Binder variants against a bacterial SCP domain

The target is an SCP domain-containing protein from Bacteria, possibly one domain of a longer chain. The binder is a minibinder of 73 residues.

Target sequence: MLGLINQERTNQGLAPYSLQAPLQAAARLHSTDMACNDFLSHTGSDGSTVRDRIERQGYSWSWAGENIFATGDTSSNAPQRAFTWWMNSAPHRANLLSPNYTDIGLGYAYSADSSYGGYFTAVFARP

Starting binder sequence: QMSSMAMLIEKGDYTMDAEVKGLPDGTYNLVVTVTKKGVKKPLKKKTLKNATAEEVEKAMQEFLDFFEEVVAQ

The two are predicted to dock like this:
């Protein structure tokens, strides 16, 4: 996933996103929340938003953003599917190619009992 | 195979939120809002049902442009 995103940023003349542990933690926790509690939303089961989740991990932000994607495709192609869906949507593509962020975190979780199965979260931010 | 996605952008007190659901017939449902902390009514909102990819793209660019204007104040 990160390689696909940063290749496209480089192709567009943008600096690659830097992977940051606090954003990675926030993204992974949110994917787990969605998969385990069977929902697709930027609002966590505890009422948190992306700003709350990255602040809880110790990240101070001036810009924050989030893309989420749920799919029944659990194959090794699922990351490419998420990337392709986001790139074919202006608002999701805007977060992938934004000049406003410097940092990214990526998460994925699976639950067989959930409506979709697989849940991707990309968290974008700038200090 | 069922798929759905959403996106969010936050800057200061402003939030842009979009939900896009792909439908079996190749069309999309979209709900997109721009909100401000402490203001109950969205500053801007649009709902599209069974929309084409082009209609979704146009609505989303309109909202991205609006969001950039309000955060630049």
């Amino acid at each position: 996933m990160l390689g696909l995103i940063n290749q496209e940023r480089t192709n567009q003349g943008l600096a690659p996103y830097s992977l940051q542990a606090p954003l990675q933690a926030a993204a992974r926790l949110h994917s787990t929340d969605m998969a385990c509690n069977d929902f697709l939303s930027h609002t966590g089961s505890d009422g948190s938003t992306v700003r709350d989740r990255i602040e809880r991990q110790g990240y101070s932000w001036s810009w924050a953003g989030e893309n989420i994607f749920a799919t029944g495709d659990t194959s090794s192609n699922a990351p490419q599917r998420a990337f392709t869906w986001w790139m074919n949507s202006a608002p999701h593509r805007a977060n992938l190619l934004s000049p406003n962020y410097t940092d990214i975190g990526l998460g994925y979780a699976y639950s067989a009992d959930s409506s979709y199965g697989g849940y991707f979260t990309a968290v974008f931010a700038r200090p | 195979q069922m798929s759905s996605m959403a996106m969010l952008i936050e800057k200061g007190d402003y939030t842009m939120d979009a939900e896009v659901k792909g439908l079996p017939d190749g069309t999309y449902n979209l709900v997109v809002t721009v909100t401000k902390k402490g203001v109950k009514k969205p500053l801007k909102k649009k709902t599209l049902k069974n929309a084409t990819a082009e209609e979704v793209e146009k609505a989303m660019q309109e909202f991205l442009d609006f969001f950039e204007e309000v955060v630049a104040q």

All structures and binding outcomes here are computed, not measured, and may be wrong.

The site centers on a target strand, Ser62 to Thr71. Around it lie target helix residues Trp85, Trp86 and Ala90 to Asn95, a loop at Leu40 to His42, and the charged Arg51. The binder lays its first strand, residues 4 to 11, antiparallel to the target strand, with backbone pairing at Ala70, Ile68, Glu66 and Ala64. Side chains of the binder's helix, including Glu57, Met60, Leu64 and Val71, add further contacts. Each variant below is compared with the parent sequence, meaning the best design so far.

1. The first variant is E57K/V71I, both on the binder's helix. In the parent sequence, Glu57 hydrogen-bonds through its side chain to the backbone of target Ala90, packs against that residue and forms a salt bridge with target Arg93. Val71 packs on target Trp63. The binder with E57K/V71I is predicted to underperform the parent sequence, which stays unchanged. The variant's pose is too uncertain to read new contacts. A likely factor is charge, since Lys57 would repel Arg93 where Glu57 attracts it, but the two mutations are not separated.

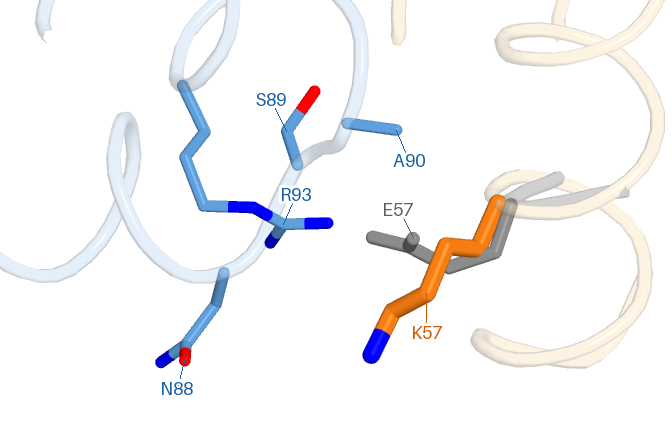
E57K laid onto the parent pose, near target Asn88, Ser89, Ala90 and Arg93, with the old side chain gray, the new one orange and the target residues blue. Only one of the repeated predictions is pictured each time, with dashes for its possible hydrogen bonds; some don't hold up in repeat predictions, and the text doesn't count them.

2. The next variant is G12A, in the loop after the binder's first strand. Gly12 only grazes target Arg51, Trp61 and Ser62. G12A is predicted to be binding-neutral, and the parent sequence is kept. Ala12 has the same marginal contacts. One extra methyl group probably changes little at a spot that hardly meets the target.

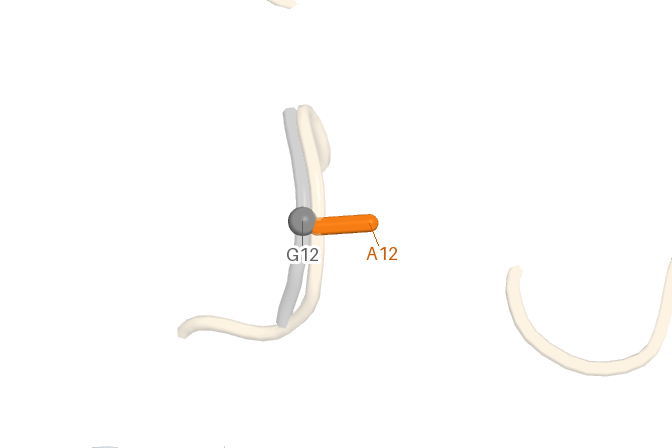
G12A in the binder loop, with no target residue close enough to be drawn.

3. This variant is M5Y/L64I. Met5, on the first strand, packs among target Phe69, Trp85, Trp86, Ser89 and His92. Leu64, on the helix, packs on target Ala94. The affinity of the M5Y/L64I variant for the target is estimated to be lower than that of the parent sequence, which carries on. No reliable pose is available, so the new contacts are unknown. Tyrosine is bulkier and more rigid than methionine and may fit this crowded spot poorly, though L64I could share the blame.

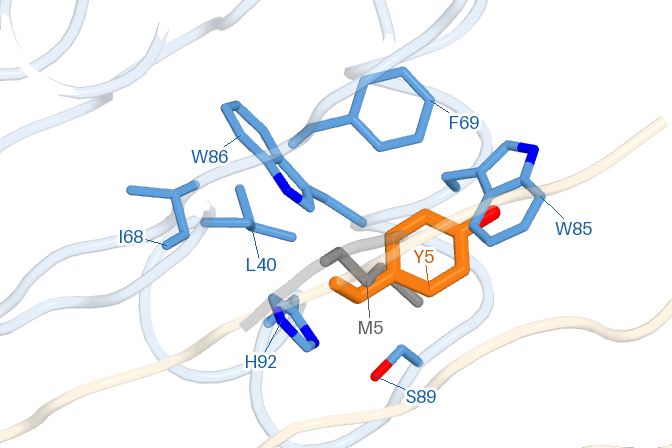
M5Y laid onto the parent pose, near target Leu40, Ile68, Phe69, Trp85, Trp86, Ser89 and His92.

4. This variant is K11I/K21Y. Lys11, at the end of the first strand, uses its side chain to hydrogen-bond to the backbone of target Ser62 and also packs on target Trp63. Lys21, on the second strand, has no steady target contact. The binder with K11I/K21Y is predicted to underperform the parent sequence, so neither mutation is kept. Again the modelled pose is too unsure to list contacts. Isoleucine cannot make the side-chain hydrogen bond that lysine makes, which may contribute; the effect of K21Y is not isolated.

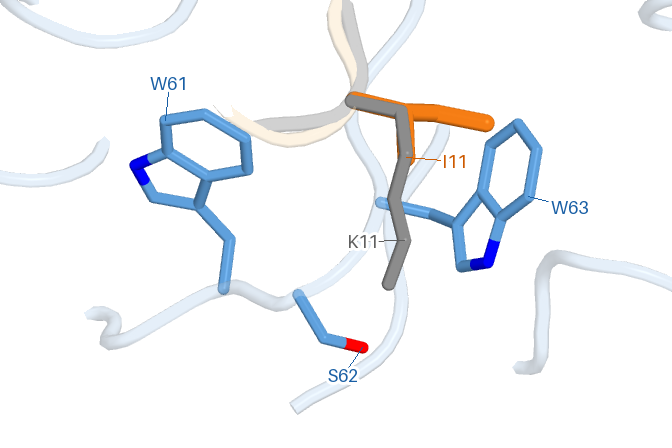
K11I laid onto the parent pose, near target Trp61, Ser62 and Trp63.

5. This variant is S4A/G22L. Ser4 pairs through its backbone with target Ala70 and packs on target Tyr116. Gly22, on the second strand, only skims target Trp85. S4A/G22L is predicted to be a gain for binding, and both mutations enter the parent sequence. Ala4 keeps both of the Ser4 contacts, while Leu22 now packs on Trp85. Elsewhere, the side-chain hydrogen bond from binder Glu57 to the Ala90 backbone is lost. The added hydrophobic contact at Trp85 is a plausible help, but this variant alone cannot divide the credit.

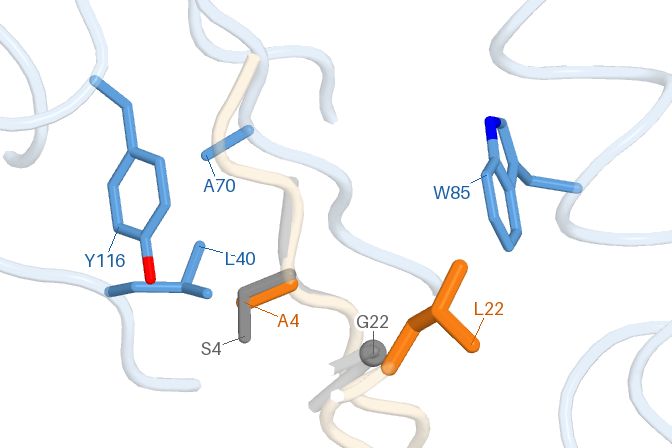
S4A and G22L, near target Leu40, Ala70, Trp85 and Tyr116.

6. This variant is A6G/M60E. Ala6 packs on target His42 and Ile68, pairs with the Ile68 backbone and makes a backbone hydrogen bond to target His92. Met60, on the helix, packs on target Pro91. The affinity of the A6G/M60E variant is estimated to be higher than that of the parent sequence, and both mutations are carried forward. Gly6 keeps the backbone bonds but loses the side-chain packing. Glu60 still packs on Pro91 and adds a hydrogen bond to target Ser89. Meanwhile Met5 no longer packs on Ser89, Leu8 loses its backbone hydrogen bond to His42, and Glu57 stops packing on Ala90. With more contacts lost than gained, the contacts do not explain the improvement.

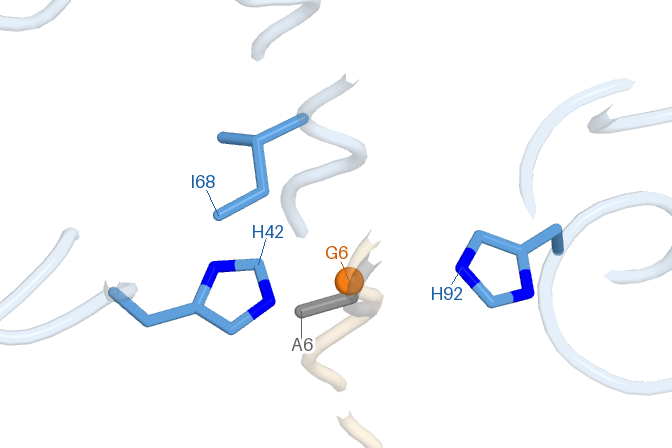
A6G, near target His42, Ile68 and His92.

7. This variant is A4S/G6N, two changes on the first strand. Ala4 pairs with the Ala70 backbone and packs on Tyr116; Gly6 pairs with the Ile68 backbone and hydrogen-bonds through its own backbone to His92. The binder with A4S/G6N is predicted to underperform the parent sequence by a wide margin, and the parent sequence stands. The pose itself changes. Ser4 now pairs with the backbones of target Ala64 and Glu66 and makes a backbone hydrogen bond to target Asn95. Asn6 pairs with Glu66 and Ile68, makes a backbone hydrogen bond to His42, uses its side chain to bond target Asn67 and the Pro91 backbone, and packs on Pro91 and His92. The larger, polar Asn6 may not suit the parent's arrangement, though A4S is also present.

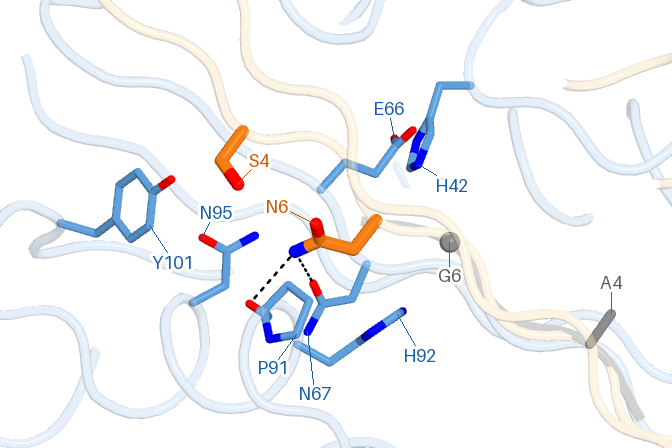
G6N and A4S, near target His42, Glu66, Asn67, Pro91, His92, Asn95 and Tyr101.

8. This variant is Q1D/V70K. Gln1, at the binder's start, lies at the margin of target Asp73 and Arg81. Val70, near the end of the helix, has no steady target contact. Q1D/V70K is predicted to be a gain for binding, and both mutations join the parent sequence. Asp1 remains only marginally near Arg81, and Lys70 still touches nothing steadily. Opposite charges on Asp1 and Arg81 might help a little, but contacts this slight leave the gain largely unexplained.

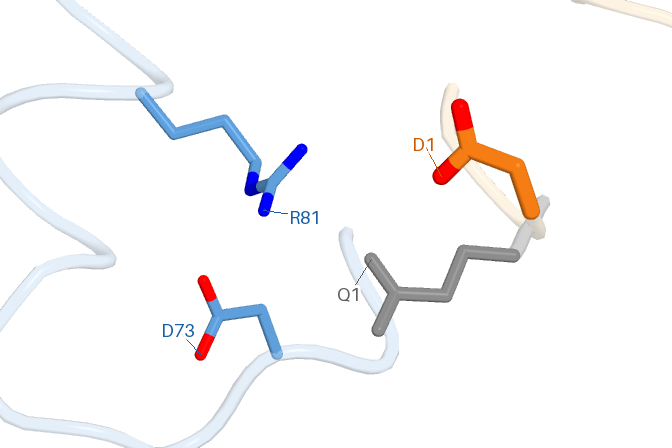
Q1D, near target Asp73 and Arg81.

9. This variant is E10R/E19R. Glu10, on the first strand, forms a salt bridge with target Arg51, packs on Arg51 and Trp61, and pairs with the Ala64 backbone. Glu19, on the second strand, lies at the edge of target Leu40, Ser41 and His42. The affinity of the E10R/E19R variant is estimated to be lower than that of the parent sequence, which is retained. Arg10 keeps the packing and the backbone pairing but now sets like charge beside Arg51. Arg19 is marginal to Leu40 alone, and binder Asp1 moves against target Asp73, another like-charged pair. Repulsion at Arg51 is a likely cost, although the two mutations are not tested apart.

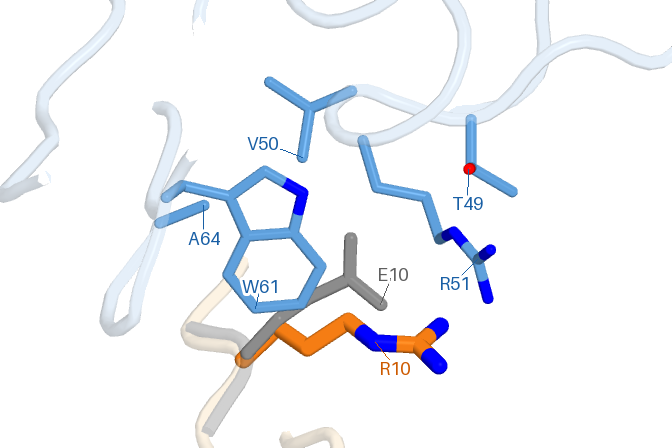
E10R, near target Thr49, Val50, Arg51, Trp61 and Ala64.

10. This variant is G6W/Y28W. Gly6 contributes its backbone bonds to Ile68 and His92, and Tyr28, on the third strand, only brushes Trp85. The binder with G6W/Y28W is predicted to fall far short of the parent sequence, and neither mutation is kept. Trp6 preserves the backbone bonds and packs on Leu40, His42 and Ile68, while Trp28 packs on Trp85. Asp1 also packs on target Gly72 and bonds through its side chain to the Asp73 backbone, and Met5 packs on Ser89. The modelled contacts increase, so they do not explain the loss; strain from a very large side chain at position 6 is one possibility.

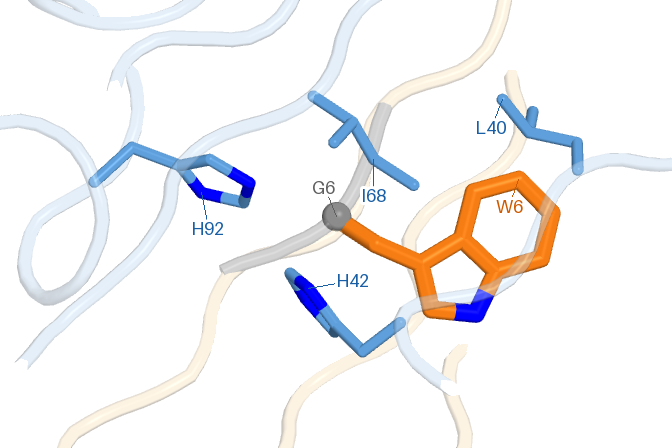
G6W, near target Leu40, His42, Ile68 and His92.

11. This variant is the single mutation E68F, on the helix. Glu68 has no steady contact with the target. E68F is predicted to be a gain for binding, and Phe68 becomes part of the parent sequence. The new side chain packs on Trp63, and binder Leu64 now also packs on Pro91. A backbone pairing between binder Met2 and target Gly72 is lost. An aromatic, hydrophobic side chain against Trp63 is a likely reason for the improvement.

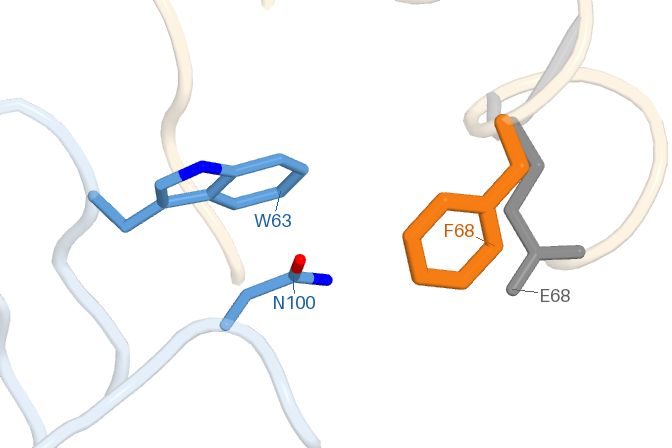
E68F, near target Trp63 and Asn100.

12. This variant is A4S alone. Ala4 pairs with the Ala70 backbone and packs on Tyr116. The affinity of the A4S variant is estimated to be lower than that of the parent sequence, so Ala4 remains. Ser4 shows the same contacts as Ala4, so they do not account for the drop. The serine hydroxyl gains no target partner, and its polarity may therefore carry a cost.

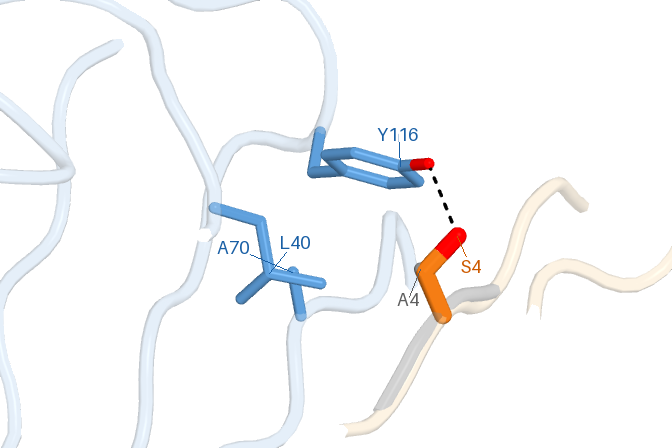
A4S, near target Leu40, Ala70 and Tyr116.

13. This variant is E10P. Glu10 forms the salt bridge with Arg51, hydrogen-bonds through its side chain to the Arg51 backbone, packs on Arg51 and Trp61, and pairs with the Ala64 backbone. The binder with E10P is predicted to underperform the parent sequence by a large margin, and Glu10 is kept. Pro10 packs only on Trp63. Nearby, Ala4 exchanges its Ala70 pairing for packing on Trp85, Met5 pairs with and packs on Ile68, and Ser3 leaves Phe69 and Trp85. Proline has neither the acidic group nor a backbone NH, which plausibly explains the damage to both the charge pairing and the strand.

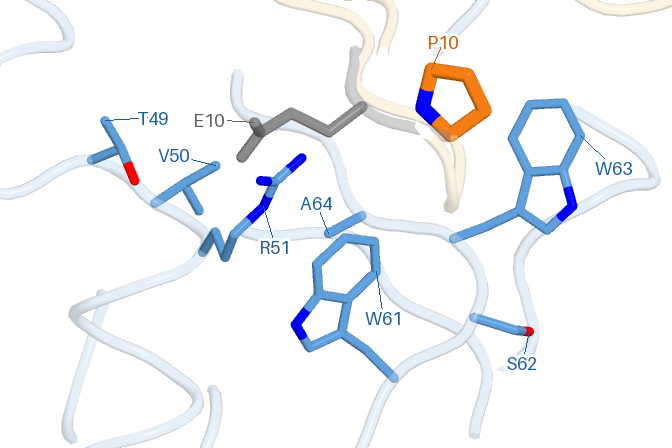
E10P, near target Thr49, Val50, Arg51, Trp61, Ser62, Trp63 and Ala64.

14. This variant is E60D, on the helix. Glu60 hydrogen-bonds to Ser89 and packs on Pro91. E60D is predicted to be binding-neutral, and the parent sequence is unchanged. Asp60 still packs on Pro91 but loses the bond to Ser89, while binder Glu19 gains packing on His42. Aspartate is shorter by one carbon, which may explain the lost bond; that bond appears to matter little.

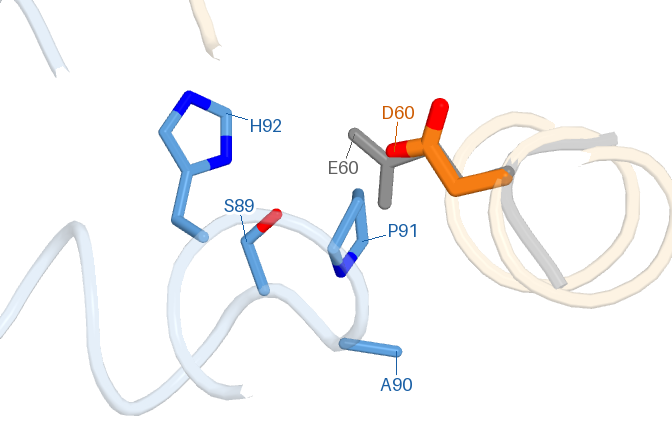
E60D, near target Ser89, Ala90, Pro91 and His92.

15. This variant is E19K, on the second strand. Glu19 hydrogen-bonds to Ser41, packs on it, and uses its side chain to bond the His42 backbone. The affinity of the E19K variant is estimated to be close to that of the parent sequence, which stays in place. Lys19 keeps only marginal contact with Leu40 and Ser41, while Glu10 gains packing on target Val50. The polar bonds of Glu19 therefore seem to add little in the prediction.

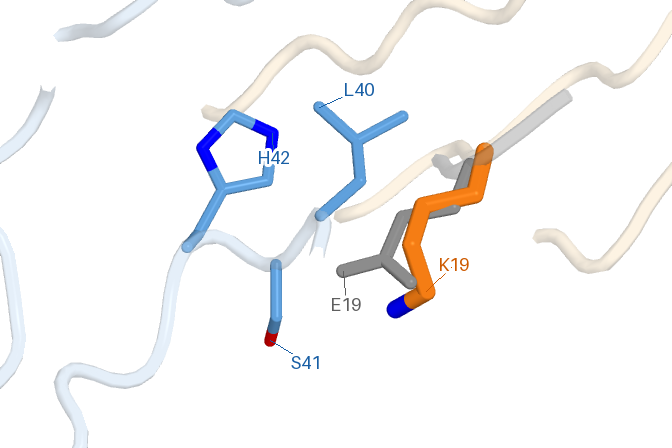
E19K, near target Leu40, Ser41 and His42.

16. This variant is A18G, also on the second strand. Ala18 just reaches the edge of His42. The binder with A18G is predicted to match the parent sequence, and Ala18 is retained. Gly18 has the same faint contact. Removing a methyl group probably matters little where the target is hardly touched.

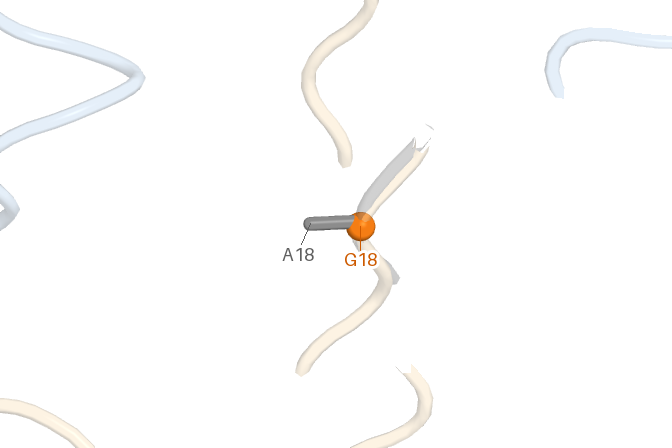
A18G on the binder's second strand, with no target residue close enough to be drawn.

17. This variant is M7L/L8I, in the middle of the first strand. Met7 makes backbone hydrogen bonds to His42 and His92 and packs on Pro91 and His92. Leu8 packs on His42, pairs with the Glu66 backbone and makes a backbone hydrogen bond to Asn95. M7L/L8I is predicted to be a large loss for binding, and the parent sequence is kept. Leu7 retains its packing but loses the backbone bond to His92. Ile8 keeps the Leu8 contacts and adds packing on Val50 and Glu66. The missing His92 bond may contribute, but it seems a small change for so large a drop, and the two mutations are not separated.

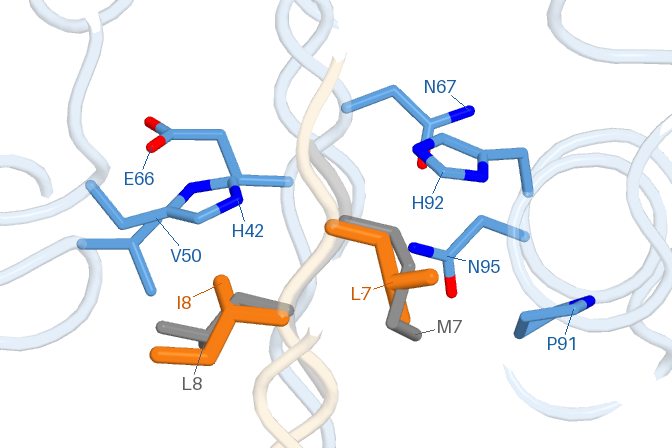
L8I and M7L, near target His42, Val50, Glu66, Asn67, Pro91, His92 and Asn95.

18. This variant is K37Q, in a binder loop. Lys37 places its positive charge close to that of Arg51. The affinity of the K37Q variant is estimated to be close to that of the parent sequence, and Lys37 remains. Gln37 hydrogen-bonds to Arg51, and Glu10 gains packing on Val50. Neutral glutamine removes the like-charge contact, yet this relief seems to carry little weight here.

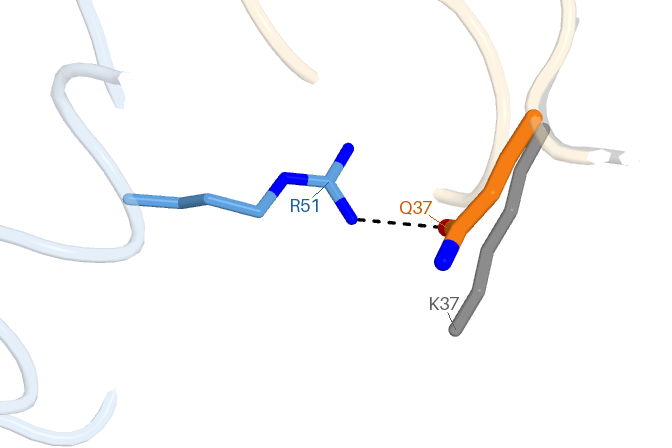
K37Q, near target Arg51.

19. This variant is A4S/G6A. Ala4 pairs with Ala70 and packs on Tyr116, and Gly6 holds its backbone bonds to Ile68 and His92. The binder with A4S/G6A is predicted to underperform the parent sequence, and neither mutation is adopted. Ser4 keeps the Ala4 contacts. Ala6 keeps the backbone bonds and adds packing on His42 and Ile68. Leu8 gains a backbone hydrogen bond to His42, while Glu10 loses its side-chain bond to the Arg51 backbone. Since A4S alone is also predicted to weaken binding, it may account for the loss; the share of G6A is unknown.

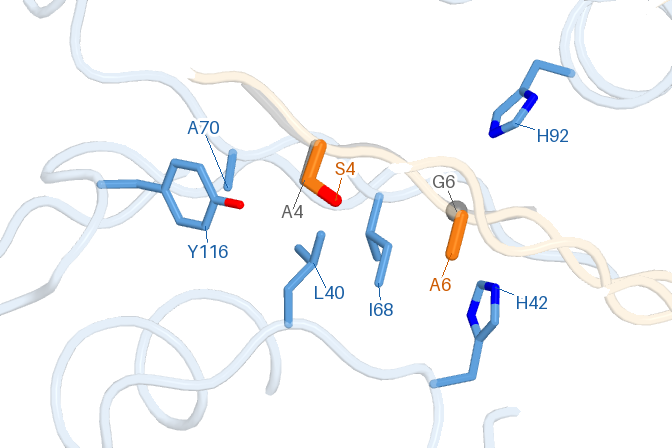
G6A and A4S, near target Leu40, His42, Ile68, Ala70, His92 and Tyr116.

The best design overall is therefore the parent sequence left after E68F. It carries Q1D, S4A, A6G, G22L, M60E, E68F and V70K, and is predicted to bind far better than the starting design.

Final binder sequence: DMSAMGMLIEKGDYTMDAEVKLLPDGTYNLVVTVTKKGVKKPLKKKTLKNATAEEVEKAEQEFLDFFFEKVAQ

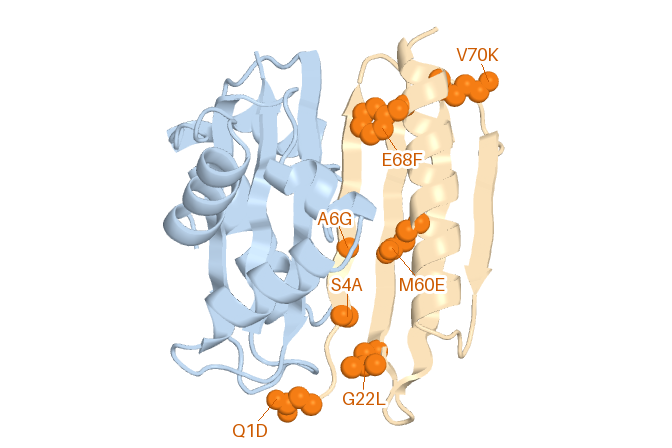
The whole final complex, with the target pale blue, the binder pale orange and the side chains that differ from the start shown as orange spheres.

What the predictions favor for this target is, first, a binder strand that pairs cleanly with the target strand from Ala64 to Ala70. Position 4 favors a small, nonpolar alanine over serine, as the single mutation shows. Position 6 appears to favor glycine: asparagine, tryptophan and alanine all fare worse there, though each was tried with a second mutation. Extra packing at this position does not ensure a better prediction.

Position 10 favors glutamate, whose acid faces Arg51. Proline is strongly disfavored, and arginine is probably unsuitable. Met5, Met7, Leu8 and Lys11 are best left alone, although every test of them combined two mutations. On the helix, Phe68 is the clearest single gain, giving Trp63 a hydrophobic, aromatic partner. Leu22 offers Trp85 a similar greasy contact, with less certain credit. An acid at position 57 looks sensible beside Arg93, but that too rests on a paired test.

Other positions are forgiving. Glutamate and aspartate serve about equally at position 60, and positions 12, 18, 19 and 37 each accept the single change tried. The benefit of Asp1 with Lys70 remains unexplained. The predictions advise against breaking the strand pairing, reversing the charge facing Arg51, or adding bulk at position 6 merely to collect contacts.